# Side-chain changes in a minibinder for an Enterobacteriaceae fimbrial protein

Target sequence: MRSRGKYLLIAVAALSSLSTHVALADDECQLSFTTSGISFGLLKQNDVVEAKKGWNQMPSREINVNVNCQDSQPVALFIQGRAGEKGRFYFGDNSGLAVRVSNMVVDGKSYAFSKTVDRTHFTPSGESQESLLLRNNDGIIAVDNQAPVSGSHMSFTMKLTPVLNDRQFSYSTDITTLESDLMWEVLTQQ

Starting binder sequence: MRPRIFVFFRLRLTIRYVDGPDGPVAILTFDYEVTVYVTDRRGRRRRRRERTRETFVLRLPRR

In silico complex, binder last:
Amino acid sequence: MRSRGKYLLIAVAALSSLSTHVALADDECQLSFTTSGISFGLLKQNDVVEAKKGWNQMPSREINVNVNCQDSQPVALFIQGRAGEKGRFYFGDNSGLAVRVSNMVVDGKSYAFSKTVDRTHFTPSGESQESLLLRNNDGIIAVDNQAPVSGSHMSFTMKLTPVLNDRQFSYSTDITTLESDLMWEVLTQQ
Amino acid sequence: MRPRIFVFFRLRLTIRYVDGPDGPVAILTFDYEVTVYVTDRRGRRRRRRERTRETFVLRLPRR
């Protein structure tokens, strides 16, 4: 076979420079996602993903999340999926998907995150943090001094990191497929 | 009835182990699928879907 790493490296580099943009407008808000993709040129030669004690962290994917509304209002986002271990989502075969959010910006100003369980008033339910690891059924809001922030343009980064079990490297024959489904719900106050 | 925006994000990772000329490699294929649903105040549902595939090759230590 002539499919040595050379051909795959060339193909991956070409494909990984594409950005994914998904948007669907609501009359009040528009949500869009932009992936930076991981250029293969960012991986160094002879790089090996080093596992710590039974878990292998794969390259992360960063997705920029943008919510643009016609009116200034508080926005909350809720995530659902299949729960995994250690604050991760299930990713198959004892593997996990870590979902972390960071870099909250509302109307050009940086804010902290807080979690919420309150789908109506978005009351903060925990300490404000600059970055959060998300678990199944988590809701997130932007906060300033423990109060929800209102704005018309919100953005943040969602970082997806597959964390593989050591068995993936020890018992694989030809093909292993892992999958996670996440659902995001965007809420505004009405 | 309040309009709602739902986004379904699917991440699939396929790992294939191959013996390469410079040692073993893992071929990683990431499939991303994003589906956005918006239900308007009339109950009509609109949908937009995007798909992206990215592939990486990682060099593994020899066994």

All structures and outcomes here are computational predictions, untested by experiment.

## Design 1: F8W/L28S

In the starting binder, our first reference, F8 in strand 1 rests on target M183, and L28 in strand 2 on target M58. Predicted binding is about the same, and the reference stays. W8 adds a hydrogen bond to target D181, but S28 only grazes M58 and binder R10 loses its salt bridge to target E179. Gains and losses may cancel.

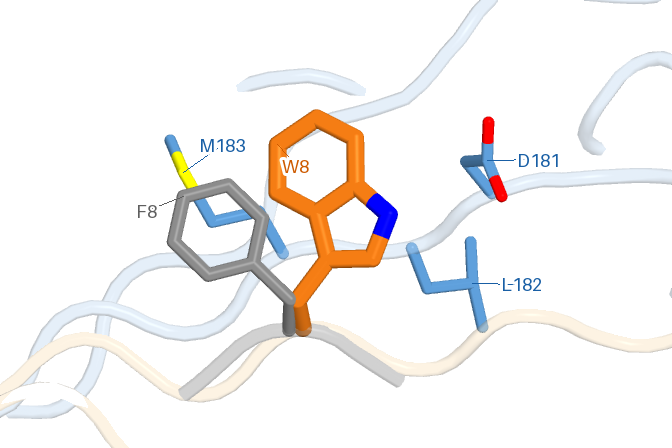
F8W beside target D181, L182 and M183, with the old side chain gray, the new one orange and target residues blue. In every panel, a dashed line is a polar contact in that particular model; the discussion ignores those that don't recur across predictions.

## Design 2: F9V/R59P

F9 in strand 1 packs against target I63, L160 and L182, while R59 in strand 3 brushes target Q45 and V48. The pair is predicted to be advantageous and becomes the reference. V9 keeps the backbone hydrogen bond to L182 and now packs on target F33; P59 makes no lasting contact. Valine favors strands, which may help, but neither change can be credited separately.

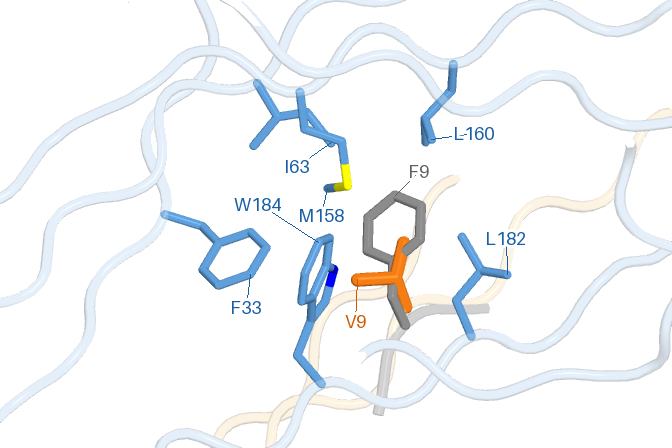
F9V among target F33, I63, L160 and L182.

## Design 3: R4K/R12N

In strand 1, R4 has no stable partner in the reference, whereas R12 lies against target T177 and forms a salt bridge with target E179. Predicted binding is weaker, so both changes are dropped. K4 makes only glancing contacts, and N12 offers E179 just a hydrogen bond. Losing the charge pair and packing is a plausible cause.

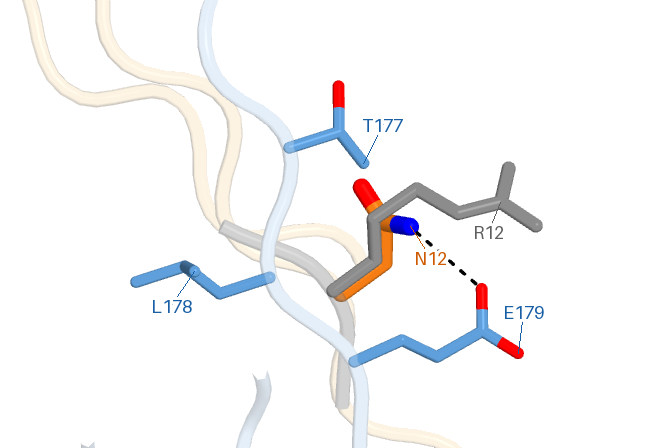
R12N near target T177, L178 and E179.

## Design 4: V9Y/R12Y

V9 touches target F33 and hydrogen-bonds to the backbone of target L182; R12 pairs with target E179. This design is inferior by the score and is set aside. The binder adopts a different pose, with Y9 against target F91, L160 and P162 and its backbone bonded to target S180. Y12 touches T177 without a salt bridge. Altered strand pairing or the missing charge could be responsible.

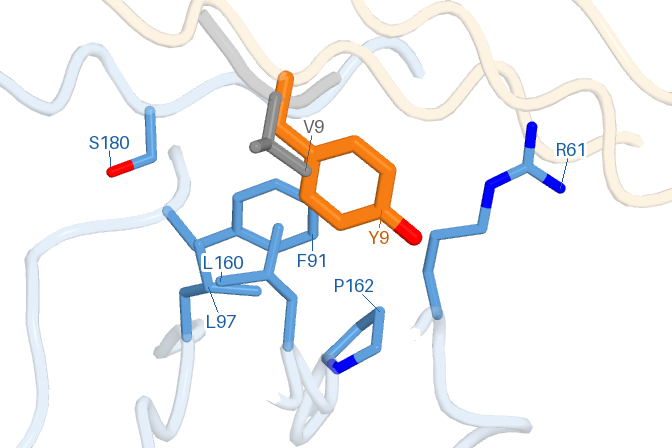
V9Y near target F91, L160, P162 and S180, with the old binder superimposed on the new pose.

## Design 5: L28W/E54D

L28 contacts target M58, and E54 in strand 3 packs on target F40 and pairs with target R61. Together the changes are expected to hurt, and neither is kept. The pose shifts and D54 barely reaches either partner. W28 extends to target L164 and F169, while binder Y17 and L60 lose F169, suggesting that the large ring crowds them out.

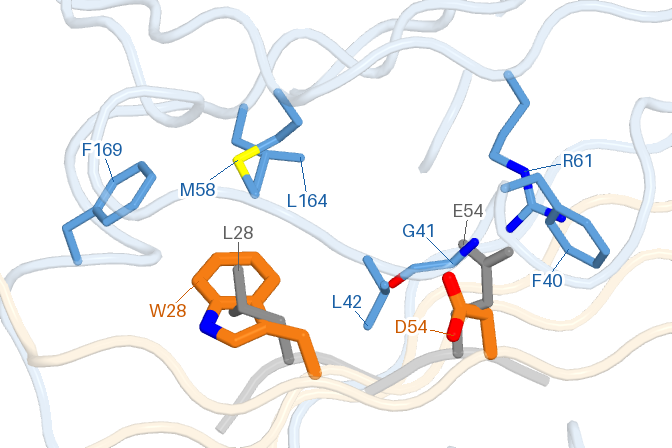
L28W/E54D with target F40, M58, R61, L164 and F169.

## Design 6: E50R/L60F

E50 in strand 3 skims target F33, and L60 in the C-terminal loop leans on target F169. The changes are predicted to be tolerated, leaving the reference in place. R50 finds no steady partner and F60 still meets F169, so either hydrophobic side chain seems adequate there.

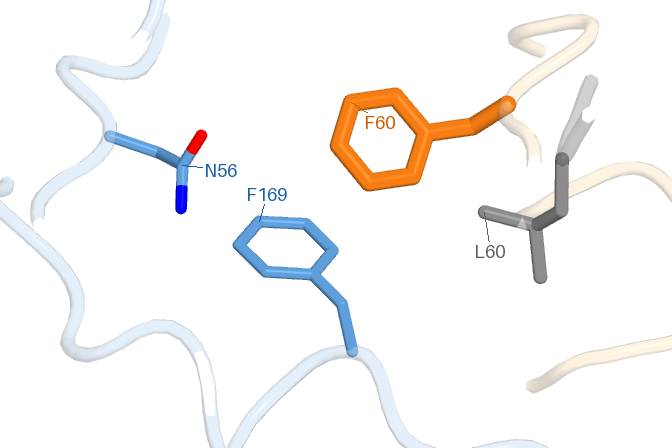
L60F near target N56 and F169.

## Design 7: M1P/R2P

Neither N-terminal loop residue holds a steady target contact. The score hardly moves, and the reference stands. P1 remains free and P2 just brushes target Q190, consistent with a tip that contributes little.

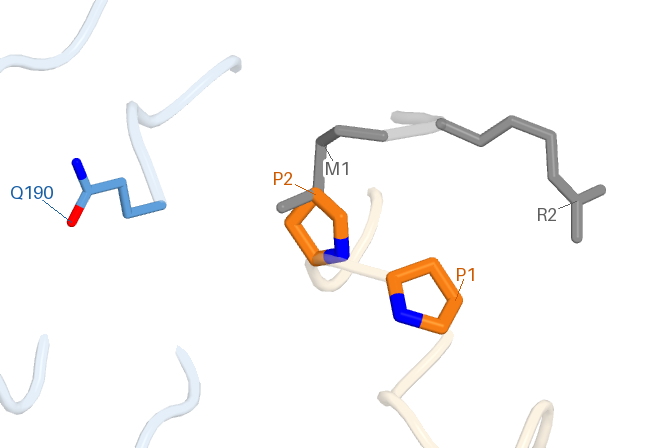
M1P/R2P near target Q190, with the old binder superimposed on the new pose.

## Design 8: V36A/L58I

V36 in strand 2 lightly touches target L31; L58 in strand 3 has no consistent partner. This pair is predicted to be damaging and is discarded. A36 loses its contact and I58 grazes target L43. Further away, binder V9 leaves target F33 and binder R10 stops packing on target D181. The cost may be indirect, perhaps because alanine supports a sheet less well than valine.

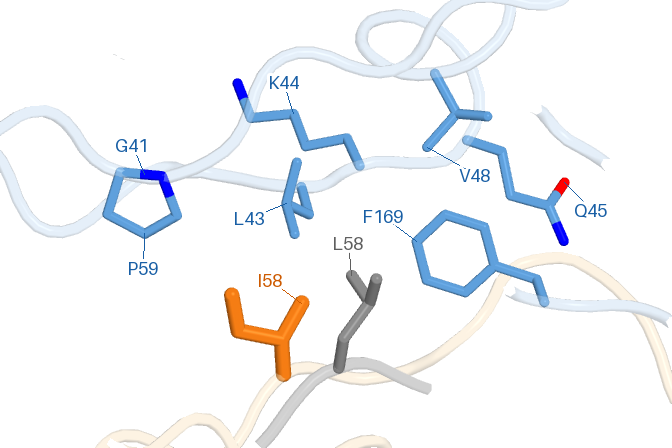
L58I near target L43, V48, P59 and F169.

## Design 9: R16E

R16 in strand 1 lies against target I175. Predicted binding is essentially unchanged, so the reference retains arginine. E16 packs on I175 too, suggesting that this contact depends on the side chain's carbon stem more than its charge.

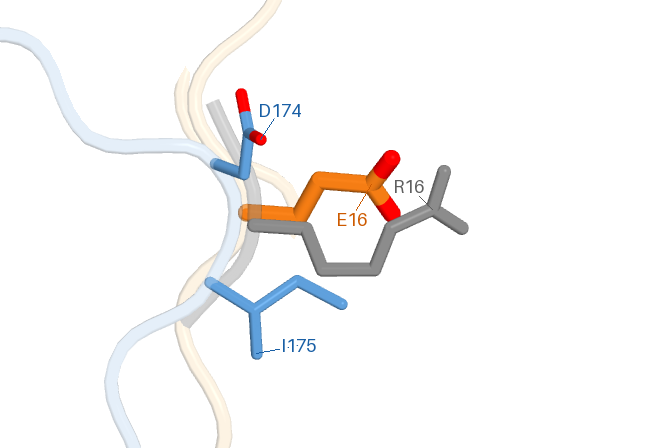
R16E beside target D174 and I175.

## Design 10: L13S/L58I

L13 in strand 1 nestles against target F91 and L164, with a backbone hydrogen bond to target L178; L58 has no steady contact. Predicted binding is far weaker, and the design is rejected. No reliable pose emerges. Because L58I left the binder docked in design 8, the likelier cause is placing small, polar serine against a hydrophobic patch.

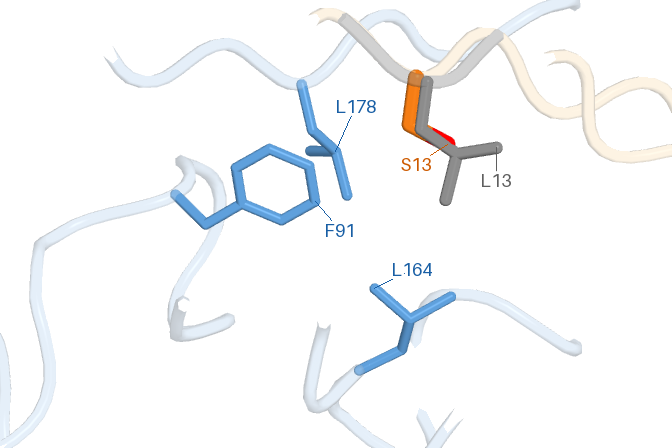
L13S with target F91, L164 and L178.

## Design 11: Y17P/E54D

Y17, far along strand 1, hydrogen-bonds to the backbone of target Q168 and packs on Q168, F169 and S172. E54 touches target F40 and R61. The design is superior by the score and becomes the reference. P17 settles against target T173 and D174, D54 keeps the R61 salt bridge, and binder R63 gains contacts with target S170 and Y171. Removing the bulky ring may let this end fit better, though the changes are not separated. Design 5 also carried E54D, so its effect appears to depend on context.

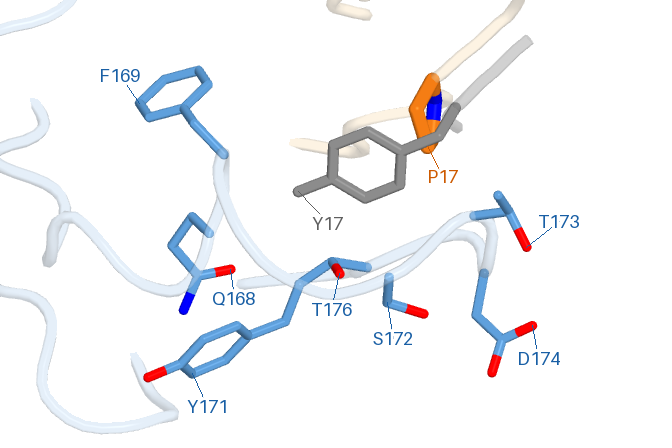
Y17P near target Q168, F169, T173 and D174.

## Design 12: V34R/V57W

V34 in strand 2 contacts target F33. V57 in strand 3 packs on target L42 and hydrogen-bonds to the backbone of target L43. The combination is expected to hurt and is not carried forward. Those contacts survive, and W57 adds a backbone bond to target G41, but binder F8 loses target M183 and binder R63 loses S170 and Y171. A charge beside hydrophobic F33 may be costly, as may these distant losses.

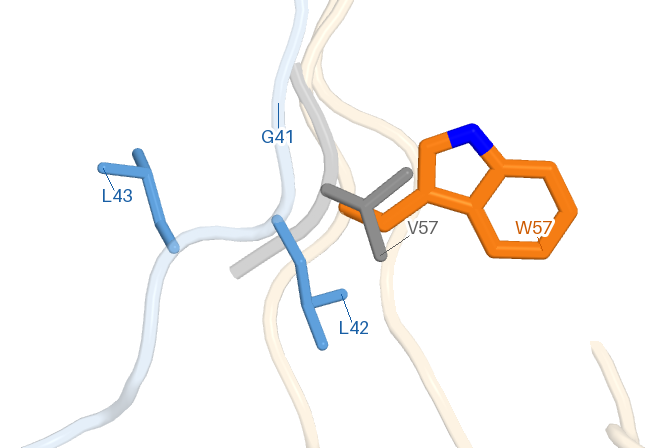
V57W alongside target G41, L42 and L43.

## Design 13: R63Q

The binder's last residue, R63, hydrogen-bonds to the backbone of target S170 and Y171 and packs on Y171. Glutamine is predicted to be tolerated, with no change of reference. Q63 scarcely touches S170, so those terminal contacts apparently matter little.

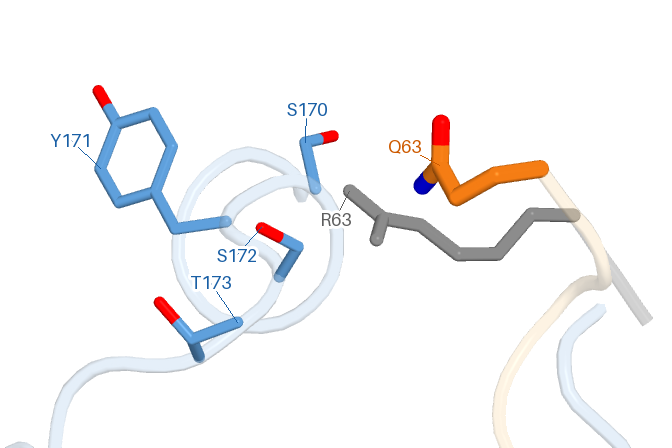
R63Q near target S170 and Y171.

## Design 14: Y32L

Y32 in strand 2 packs against target T35 and I63. With this single change, predicted binding is stronger, and the design becomes the reference. L32 retains only I63, but binder V7 now reaches target W184, and binder L11 and F30 reach target R61. Although a few other contacts disappear, the smaller, nonpolar side chain probably lets its neighbors settle more closely.

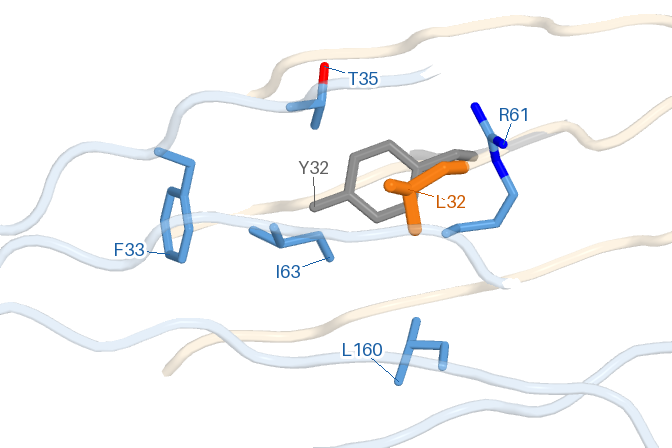
Y32L among target F33, T35, R61 and I63.

## Design 15: V34I

V34 rests on target F33. Isoleucine scores about the same, and the reference keeps valine. I34 touches both F33 and target I63, while binder V36 loses target L31. The extra carbon seems merely to redistribute packing.

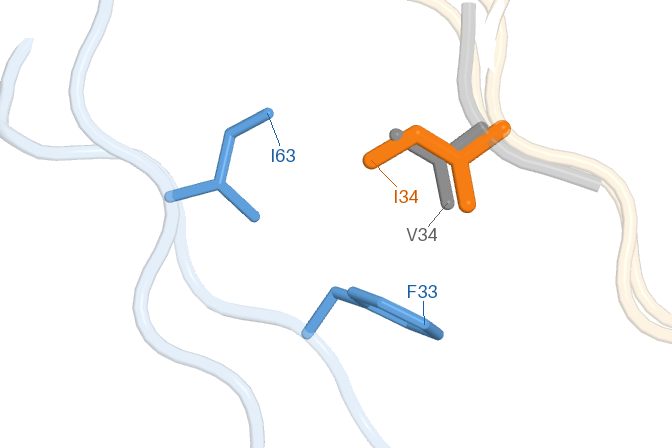
V34I next to target F33 and I63.

## Design 16: E50S/F56I

In strand 3, E50 grazes target F33, and F56 packs on target L43 and P59. The changes are expected neither to help nor to hurt, and are not adopted. Despite a shifted pose, I56 keeps both partners, while S50 skims target T20. An aromatic ring appears unnecessary at position 56.

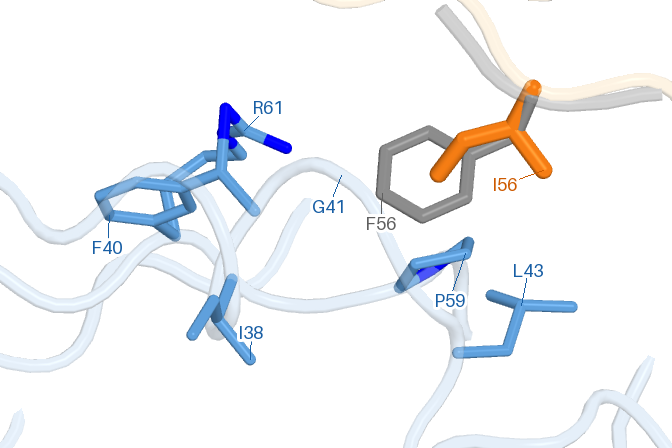
F56I near target F40, L43 and P59.

## What the predictions favor

The best binder is design 14, which carries F9V/Y17P/Y32L/E54D/R59P and is far superior to the start by the score.

Final sequence: MRPRIFVFVRLRLTIRPVDGPDGPVAILTFDLEVTVYVTDRRGRRRRRRERTRDTFVLPLPRR

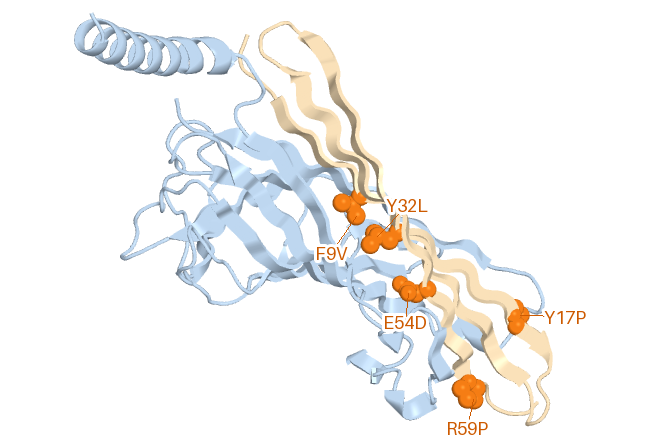
The final complex, with the target pale blue, the binder pale orange and side chains that differ from the start as orange spheres.

The predictions favor a binder whose first strand pairs with the target's T176–V186 strand through backbone hydrogen bonds at the odd positions from 5 to 15. Binder I5, V7, L11 and L13 supply hydrophobic packing, and L13, against target F91 and L164, appears especially important. Valine suits position 9. On the strand's other face, binder R4, R10 and R12 complement target E185, D181 and E179.

In strand 2, the models favor modest nonpolar side chains against target L31, F33 and I63: leucine at 32, valine or isoleucine at 34, and valine at 36. Binder D54 supplies an acid for target R61, and hydrophobic residues at 56, 58 and 60 cover target L43, P59 and F169. The termini and positions 16 and 50 seem permissive.

Judging from paired changes, it is prudent to avoid a small polar residue at 13, loss of the positive charge at 12, tyrosine at 9, tryptophan at 28, arginine at 34 and alanine at 36. Added bulk and extra contacts do not reliably strengthen predicted binding.